# Substitutions in an antibody Fv against a bacterial ketosteroid isomerase homolog

The target is a bacterial ketosteroid isomerase homolog: MAEITGGSSVAREGIEQTNRHFEKAFNAGDIIGAVDGVYTTEARVLPPDAPMVRGHADIAHFWTAAAQQLGIQRFELSTIELDIQGDHAHEIGRATLTLGAGQKVDLKYVVVWRQEGGQWRWDIDIWNGDV

The starting Fv, with its heavy (HC) and light (LC) chains each numbered sequentially: VH: DVQLQESGPSLVKPSQTLSLTCSVTGDSVARDYWSWIRKFPGNRLEYMGYVDPKGNTFYNPSLKSRISITRDTSKNQYYLDLNSVTTEDTATYYCANIANNYWGQGTLVTVSA VL: DIVLTQSPATLSVTPGNSVSLSCRASQSVWILLHWYQQKSHESPRLLIKYVSKLVSGIPSRFRGRGRGTRFRLSINSVETEDFGMYFCQQAYDQNLTFGGGTKLEIK

A model of the two together, with the target as the first chain:
Amino acid sequence: MAEITGGSSVAREGIEQTNRHFEKAFNAGDIIGAVDGVYTTEARVLPPDAPMVRGHADIAHFWTAAAQQLGIQRFELSTIELDIQGDHAHEIGRATLTLGAGQKVDLKYVVVWRQEGGQWRWDIDIWNGDV
Amino acid sequence: DVQLQESGPSLVKPSQTLSLTCSVTGDSVARDYWSWIRKFPGNRLEYMGYVDPKGNTFYNPSLKSRISITRDTSKNQYYLDLNSVTTEDTATYYCANIANNYWGQGTLVTVSA
Amino acid sequence: DIVLTQSPATLSVTPGNSVSLSCRASQSVWILLHWYQQKSHESPRLLIKYVSKLVSGIPSRFRGRGRGTRFRLSINSVETEDFGMYFCQQAYDQNLTFGGGTKLEIK
Repeated sequence: MAEITGGSSVAREGIEQTNRHFEKAFNAGDIIGAVDGVYTTEARVLPPDAPMVRGHADIAHFWTAAAQQLGIQRFELSTIELDIQGDHAHEIGRATLTLGAGQKVDLKYVVVWRQEGGQWRWDIDIWNGDV
Repeated sequence: DVQLQESGPSLVKPSQTLSLTCSVTGDSVARDYWSWIRKFPGNRLEYMGYVDPKGNTFYNPSLKSRISITRDTSKNQYYLDLNSVTTEDTATYYCANIANNYWGQGTLVTVSA
Repeated sequence: DIVLTQSPATLSVTPGNSVSLSCRASQSVWILLHWYQQKSHESPRLLIKYVSKLVSGIPSRFRGRGRGTRFRLSINSVETEDFGMYFCQQAYDQNLTFGGGTKLEIK
């Protein structure tokens, strides 16, 4: 399953909790809550073929616009590899998005993690498709 | 073995409501996304909309004031109602589960006085 | 709406020859572009999804490529059963749209 290196059980659980929070909040339609609960204050999001997006307000706007255009119904995140070193980590994972009309797309992602305010958060978030 | 079959009238008068039924076997209408698509004379395809597992809908904005997609999960059917039709609505209508690539055979509906 | 422009409108070919069909989007649709075939009196038949992924059961003579706004469907060594209409379809906007089609006919 996932290949995890380093970190305490508390760190591993904290990272898992953040990923589950994004899924739960986003899938309930609370995109602002998903962003506020998951990203660092100065987080950067690097979408494919688009400019970098920085900070909670702009990232929330980005995801709100994407969800509306694509008709995103559901996000599912799955960790493939996780390497924890102190208060930083990097994750390679897979995301499956269910879009309008029920169509699905798989993405692969890298997230650079940082602790902020006692919580593990996404500091840099980059993804692309398999094609 | 999932099968979709359209049923309904083949002739509708202008200003009336076009009503079609899609009967689904081999899958549950309640747990998936179900679409309507139509093909006009001249081979232009138009996506009309879907109903989702929660019963929520998406409609093509060009049709939004006239279209309704509903379902009856106890009968495993979903429906298209298109109000105030004109001759421009003459088309072959398909029900489909696009994501899983299931299509009905299509039914030609002619709108004519 | 995202407009998909297919060219040519009609393509005449002798069986055994190869062809390439074009689809151009009015804005980027990334990789969310699919290809359908439709023969007379039949439902659309999905050939390729996500630009280049061949659907199970579709002959390997069909190939897709492209990204963003420009896409092509190639048919290597056209067979008699390949004649019919071909449509591209985008799924980048939940208001799905189809191209106007290319008719592949015998020369």

Every structure and binding outcome here is a computed prediction, not a measurement.

## Trial 1: HC Y50T

HC Y50T is predicted to leave the Fv far less able to bind. The CDR-H2 tyrosine lies against target G100 and A101, whereas the threonine variant yields no reliable complex. A broad ring likely covers this mostly backbone surface in a way that short threonine cannot. The starting design remains the current lead.

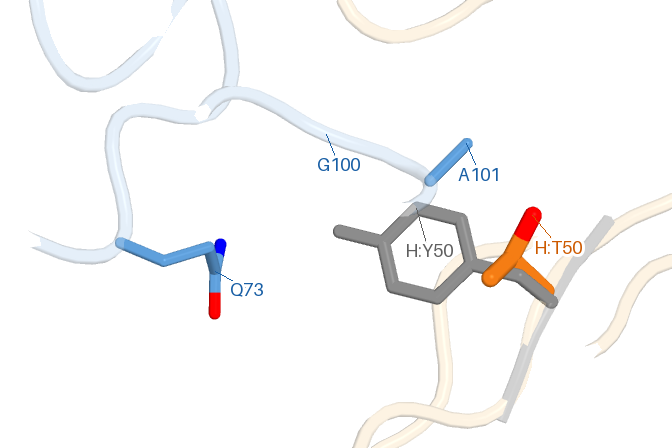
HC Y50T on the earlier pose, with the old side chain gray, the new one orange, and target Q73, G100 and A101 blue. Only one of the repeated predictions is pictured each time, with dashes for its possible hydrogen bonds; the text goes by what most predictions agree on, which may be fewer bonds.

## Trial 2: LC D93P

In predicted binding, LC D93P is a large step backward. The CDR-L3 aspartate only grazes target Q69, and proline grazes target A65 as well. However, the pose shifts: HC Y33 loses target Q73 and T98, and HC I98 loses target Q103. Proline's restricted backbone may reshape the loop enough to tilt the Fv.

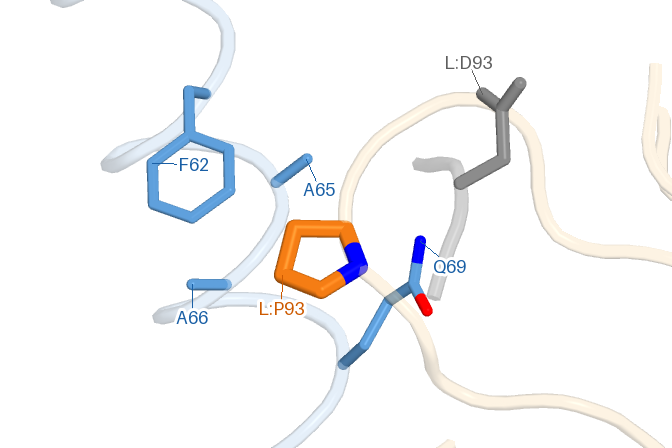
LC D93P near target A65 and Q69, with the old binder laid onto the new pose.

## Trial 3: HC I98N

Under HC I98N, computed affinity drops sharply. The CDR-H3 isoleucine rests against target Q103, and with asparagine the Fv cannot be placed with confidence. Glutamine has a polar tip but a hydrocarbon stem, which may explain why a nonpolar neighbor suits it.

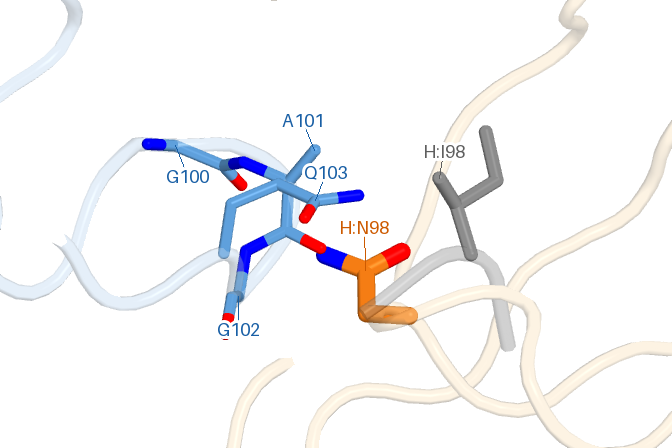
HC I98N beside target A101, G102 and Q103.

## Trial 4: HC Y33F/LC L32Y

Consider HC Y33F/LC L32Y: expected affinity is greatly lowered. In the current lead, HC Y33 contacts target Q73, T98, A101 and G102, while LC L32 meets the hydrophobic target pair L99 and V105. The variant has no dependable pose, so the cost could come from the lost hydroxyl, the bulkier and more polar replacement for leucine, or both.

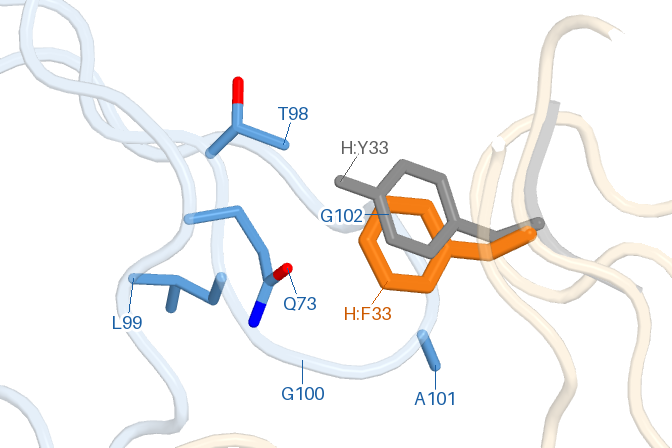
HC Y33F laid onto the earlier pose, near target Q73, T98, A101 and G102.

## Trial 5: HC Y33E/LC L96G

HC Y33E/LC L96G is predicted to perform far worse than the current lead. Glutamate replaces a well-packed ring with a charge, and glycine removes a side chain that brushes target A101 and Q103. No convincing complex forms. Losing the ring looks like the larger insult, but the leucine may also support CDR-L3.

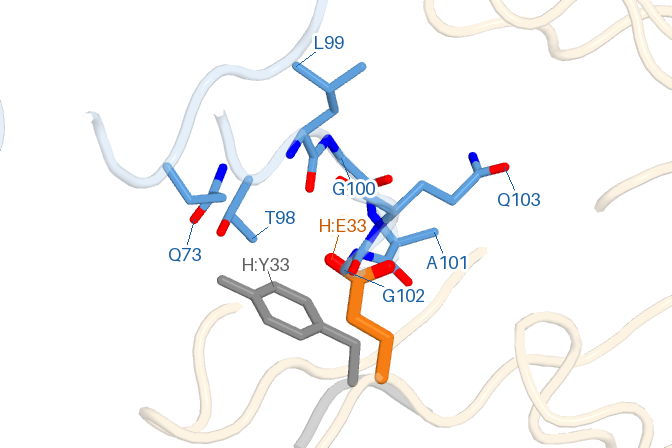
HC Y33E laid onto the earlier pose, near target Q73 and T98 through Q103.

## Trial 6: LC A91M/D93M

With LC A91M/D93M, the modeled interface binds about as well as before. Both original residues make only glancing contact. LC M91 now reaches target G100, A101 and Q103, while LC M93 lies against target Q69 and forms a backbone hydrogen bond with it.

Elsewhere, LC Y92 gains a hydrogen bond to target Q69, but LC L32 loses target V105 and LC R67 loses its salt bridge to target D49. Such gains and losses appear to cancel, and the pair is not kept.

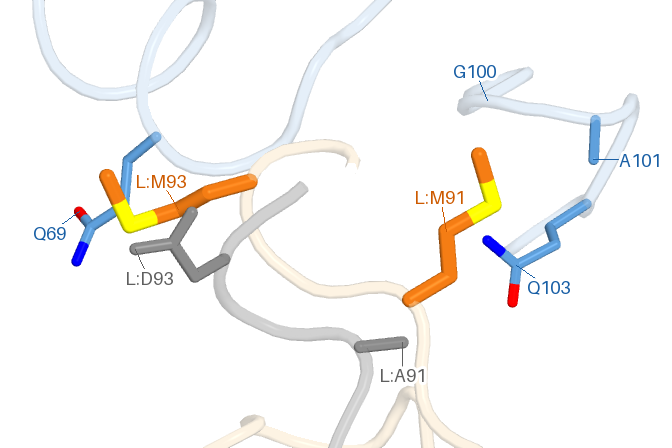
LC A91M/D93M with target Q69, G100, A101 and Q103.

## Trial 7: LC L32Q/S52E

LC L32Q/S52E is expected to leave the Fv much less able to bind, and no trustworthy pose emerges. Glutamine puts an amide where leucine meets target L99 and V105, plausibly a poor match. Glutamate also adds charge where serine skims target V131, so neither substitution can be blamed alone.

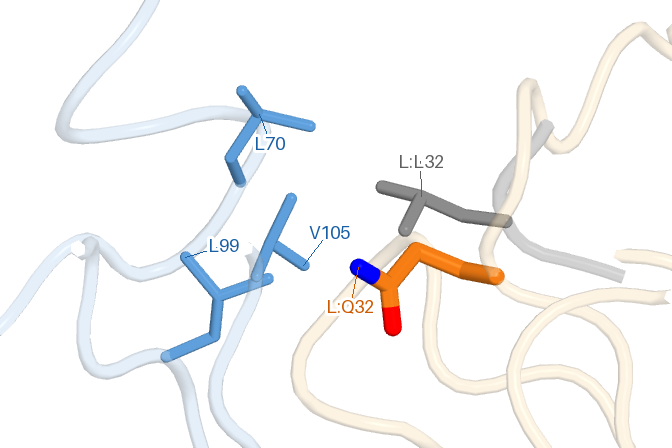
LC L32Q beside target L70, L99 and V105.

## Trial 8: HC N101D/LC V51I

In computed binding, HC N101D/LC V51I is an improvement, and it becomes the current lead. Neither position holds a steady target contact before or after. LC I31 gains target V105, while LC R67 loses its salt bridge to target D49 and its hydrogen bond to the target V131 backbone. These contacts do not explain the gain, which may be indirect.

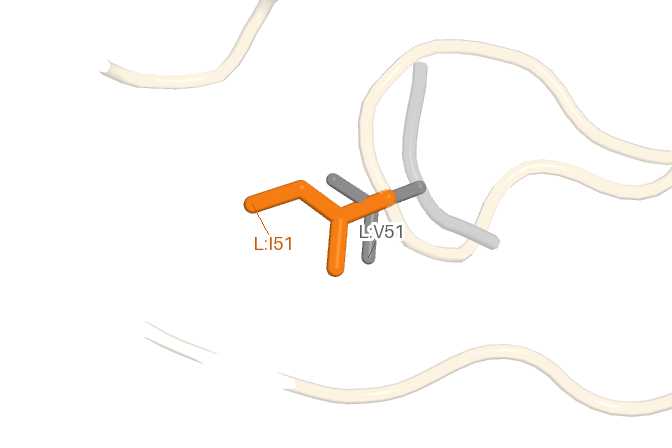
LC V51I, with no target residue close enough to draw.

## Trial 9: HC A99F/LC D93A

Under HC A99F/LC D93A, predicted affinity falls steeply. In the current lead, HC A99 sits against target G102 and Q103, and LC D93 hydrogen bonds to target Q69. The variant finds no reliable placement. Phenylalanine may be too large so near the target backbone, though the aspartate side chain is lost at the same time.

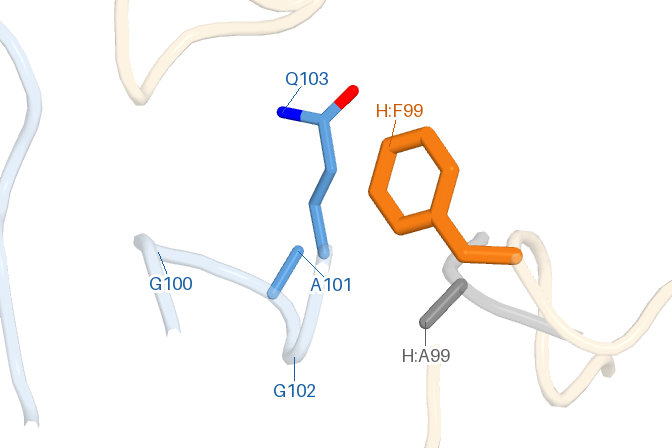
HC A99F beside target G100 through Q103.

## Trial 10: LC A91L

Take LC A91L: modeled affinity rises, and the substitution is carried forward. Alanine hardly reaches target L99 and Q103, whereas leucine settles against that glutamine. LC L32 also gains target L70, although LC W30 and I31 lose target V105. The longer nonpolar side chain probably fills space that alanine leaves empty. Methionine also reaches this spot in trial 6, with no net gain, but is not tested alone.

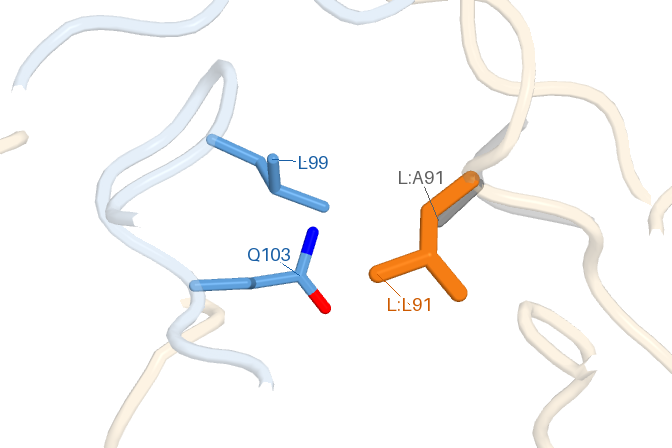
LC A91L with target L99 and Q103.

## Trial 11: LC V29I/D93N

LC V29I/D93N is predicted to outperform the current lead and replaces it. LC position 29 has no lasting target contact with either residue, and LC N93 only grazes target Q69, giving up aspartate's hydrogen bond.

The neighbors rearrange: LC Y92 gains a backbone hydrogen bond to target Q69 and takes over contact with target L70 from LC L32, while LC Q94 loses its hydrogen bonds to target Q68 and Q69. A better-seated tyrosine may explain the gain, but either substitution could be responsible.

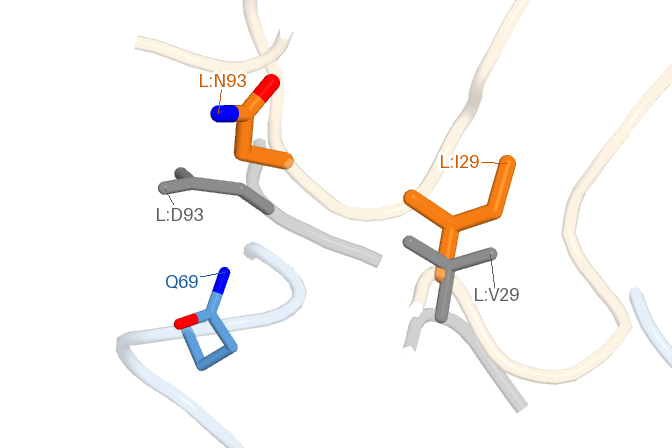
LC V29I/D93N with target Q69.

## Trial 12: LC I51W/Y92S

With LC I51W/Y92S, the modeled interface binds far worse. Tryptophan makes fuller contact with target V131 than isoleucine does, but serine hardly reaches target Q69 and L70, and the backbone hydrogen bond there disappears. LC I31 also loses target V131, and LC L32 loses target L99. The new contact seemingly cannot make up for these losses, and the bulky tryptophan may itself disturb its neighbors.

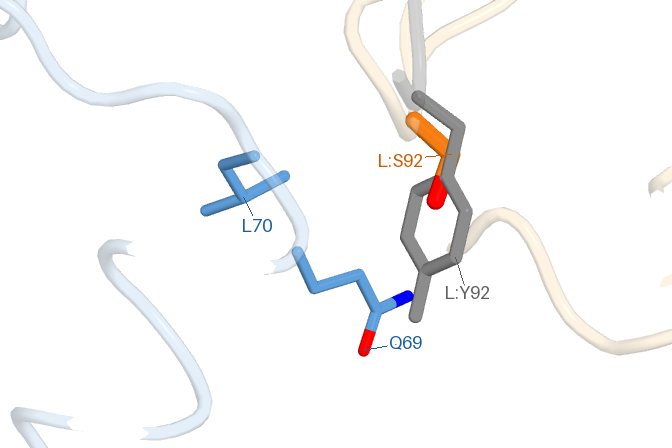
LC Y92S beside target Q69 and L70.

## Trial 13: HC A99L/LC Y92I

HC A99L/LC Y92I is predicted to weaken binding greatly. HC L99 keeps target Q103 but loses G102, and LC I92 keeps target L70 but loses Q69. Despite some gains elsewhere, HC Y33 loses target Q73 and HC I98 loses target Q103. Crowding in CDR-H3 and removal of the CDR-L3 ring are both plausible causes.

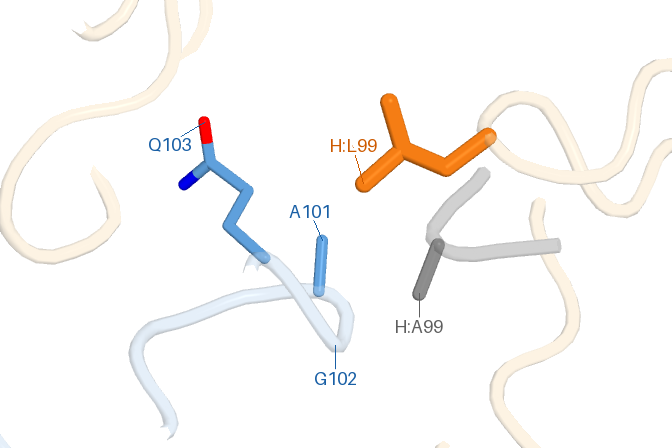
HC A99L beside target A101, G102 and Q103.

## Trial 14: HC Y33F/LC L32F

In expected binding, HC Y33F/LC L32F is a step backward. HC F33 adds contact with target G100 but cannot make tyrosine's hydrogen bond to target Q73, present in the current lead. LC F32 keeps target L99 and V105 and adds L70. The missing hydroxyl or an awkward fit of the new LC ring may outweigh the extra contact.

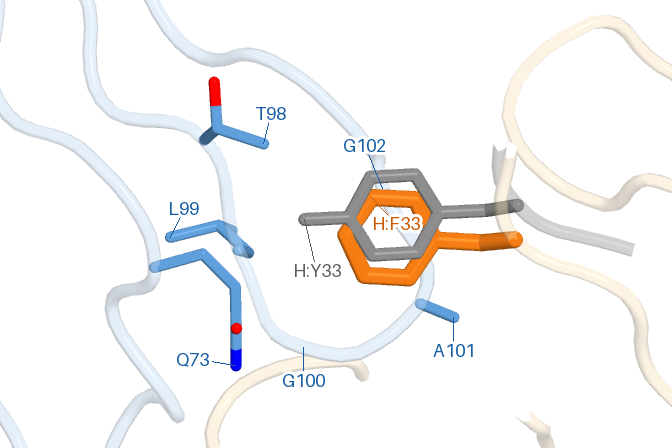
HC Y33F with target Q73, G100, A101 and G102.

## Trial 15: LC L91A

Under LC L91A, computed affinity goes down sharply. Restoring alanine reduces close contact with target Q103 to a light touch, while LC W30 loses target P48 and LC Y50 no longer rests against target K104. This single reversion supports the idea that leucine fills useful space, and leucine stays.

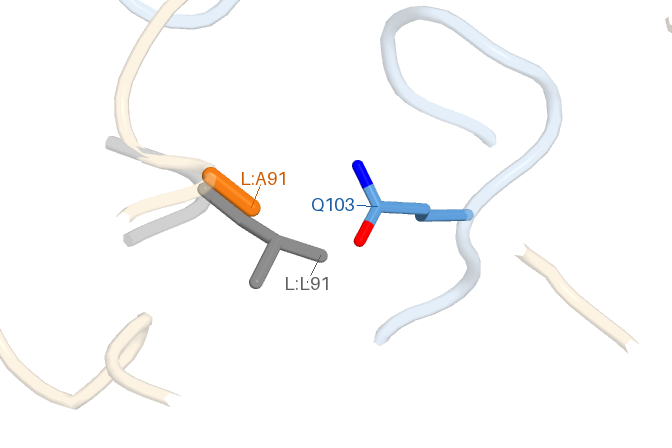
LC L91A beside target Q103.

## The final design and what the target favors

The best design comes from trial 11 and carries HC N101D with LC V29I/V51I/A91L/D93N. Its interface is modeled with confidence, and it is predicted to bind far better than the starting Fv.

Final sequence: VH: DVQLQESGPSLVKPSQTLSLTCSVTGDSVARDYWSWIRKFPGNRLEYMGYVDPKGNTFYNPSLKSRISITRDTSKNQYYLDLNSVTTEDTATYYCANIANDYWGQGTLVTVSA VL: DIVLTQSPATLSVTPGNSVSLSCRASQSIWILLHWYQQKSHESPRLLIKYISKLVSGIPSRFRGRGRGTRFRLSINSVETEDFGMYFCQQLYNQNLTFGGGTKLEIK

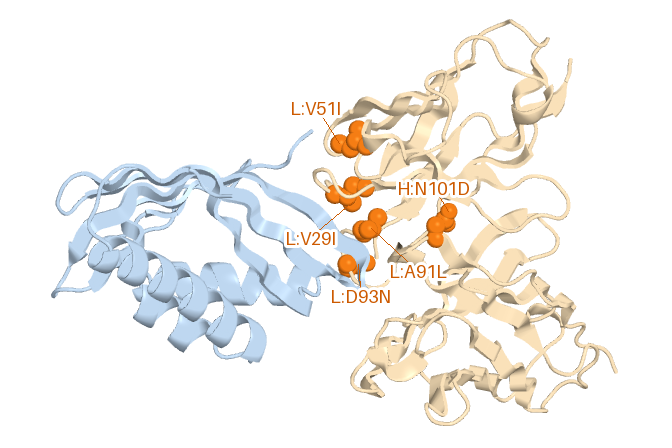
The final complex, with the target pale blue, the Fv pale orange and the substituted side chains as orange spheres.

The predictions favor a close fit around target G100 through Q103. That means tyrosines at HC 33 and HC 50, the former also hydrogen bonding to target Q73, and nonpolar HC I98 and LC L91 against target Q103. Single substitutions give the firmest evidence for HC Y50, HC I98 and LC L91.

Paired substitutions suggest, less firmly, keeping HC Y33, a small alanine at HC 99, leucine at LC 32 against target L99 and V105, and tyrosine at LC 92 against the target helix at Q69 and L70. LC W30, I31, Y50 and Q94 also contact the target but are never varied.

The predictions disfavor proline at LC 93 and small or polar replacements for the ring and aliphatic contacts. Added bulk pays off at LC 91, where there appears to be room, but both variants that enlarge HC 99 fare much worse.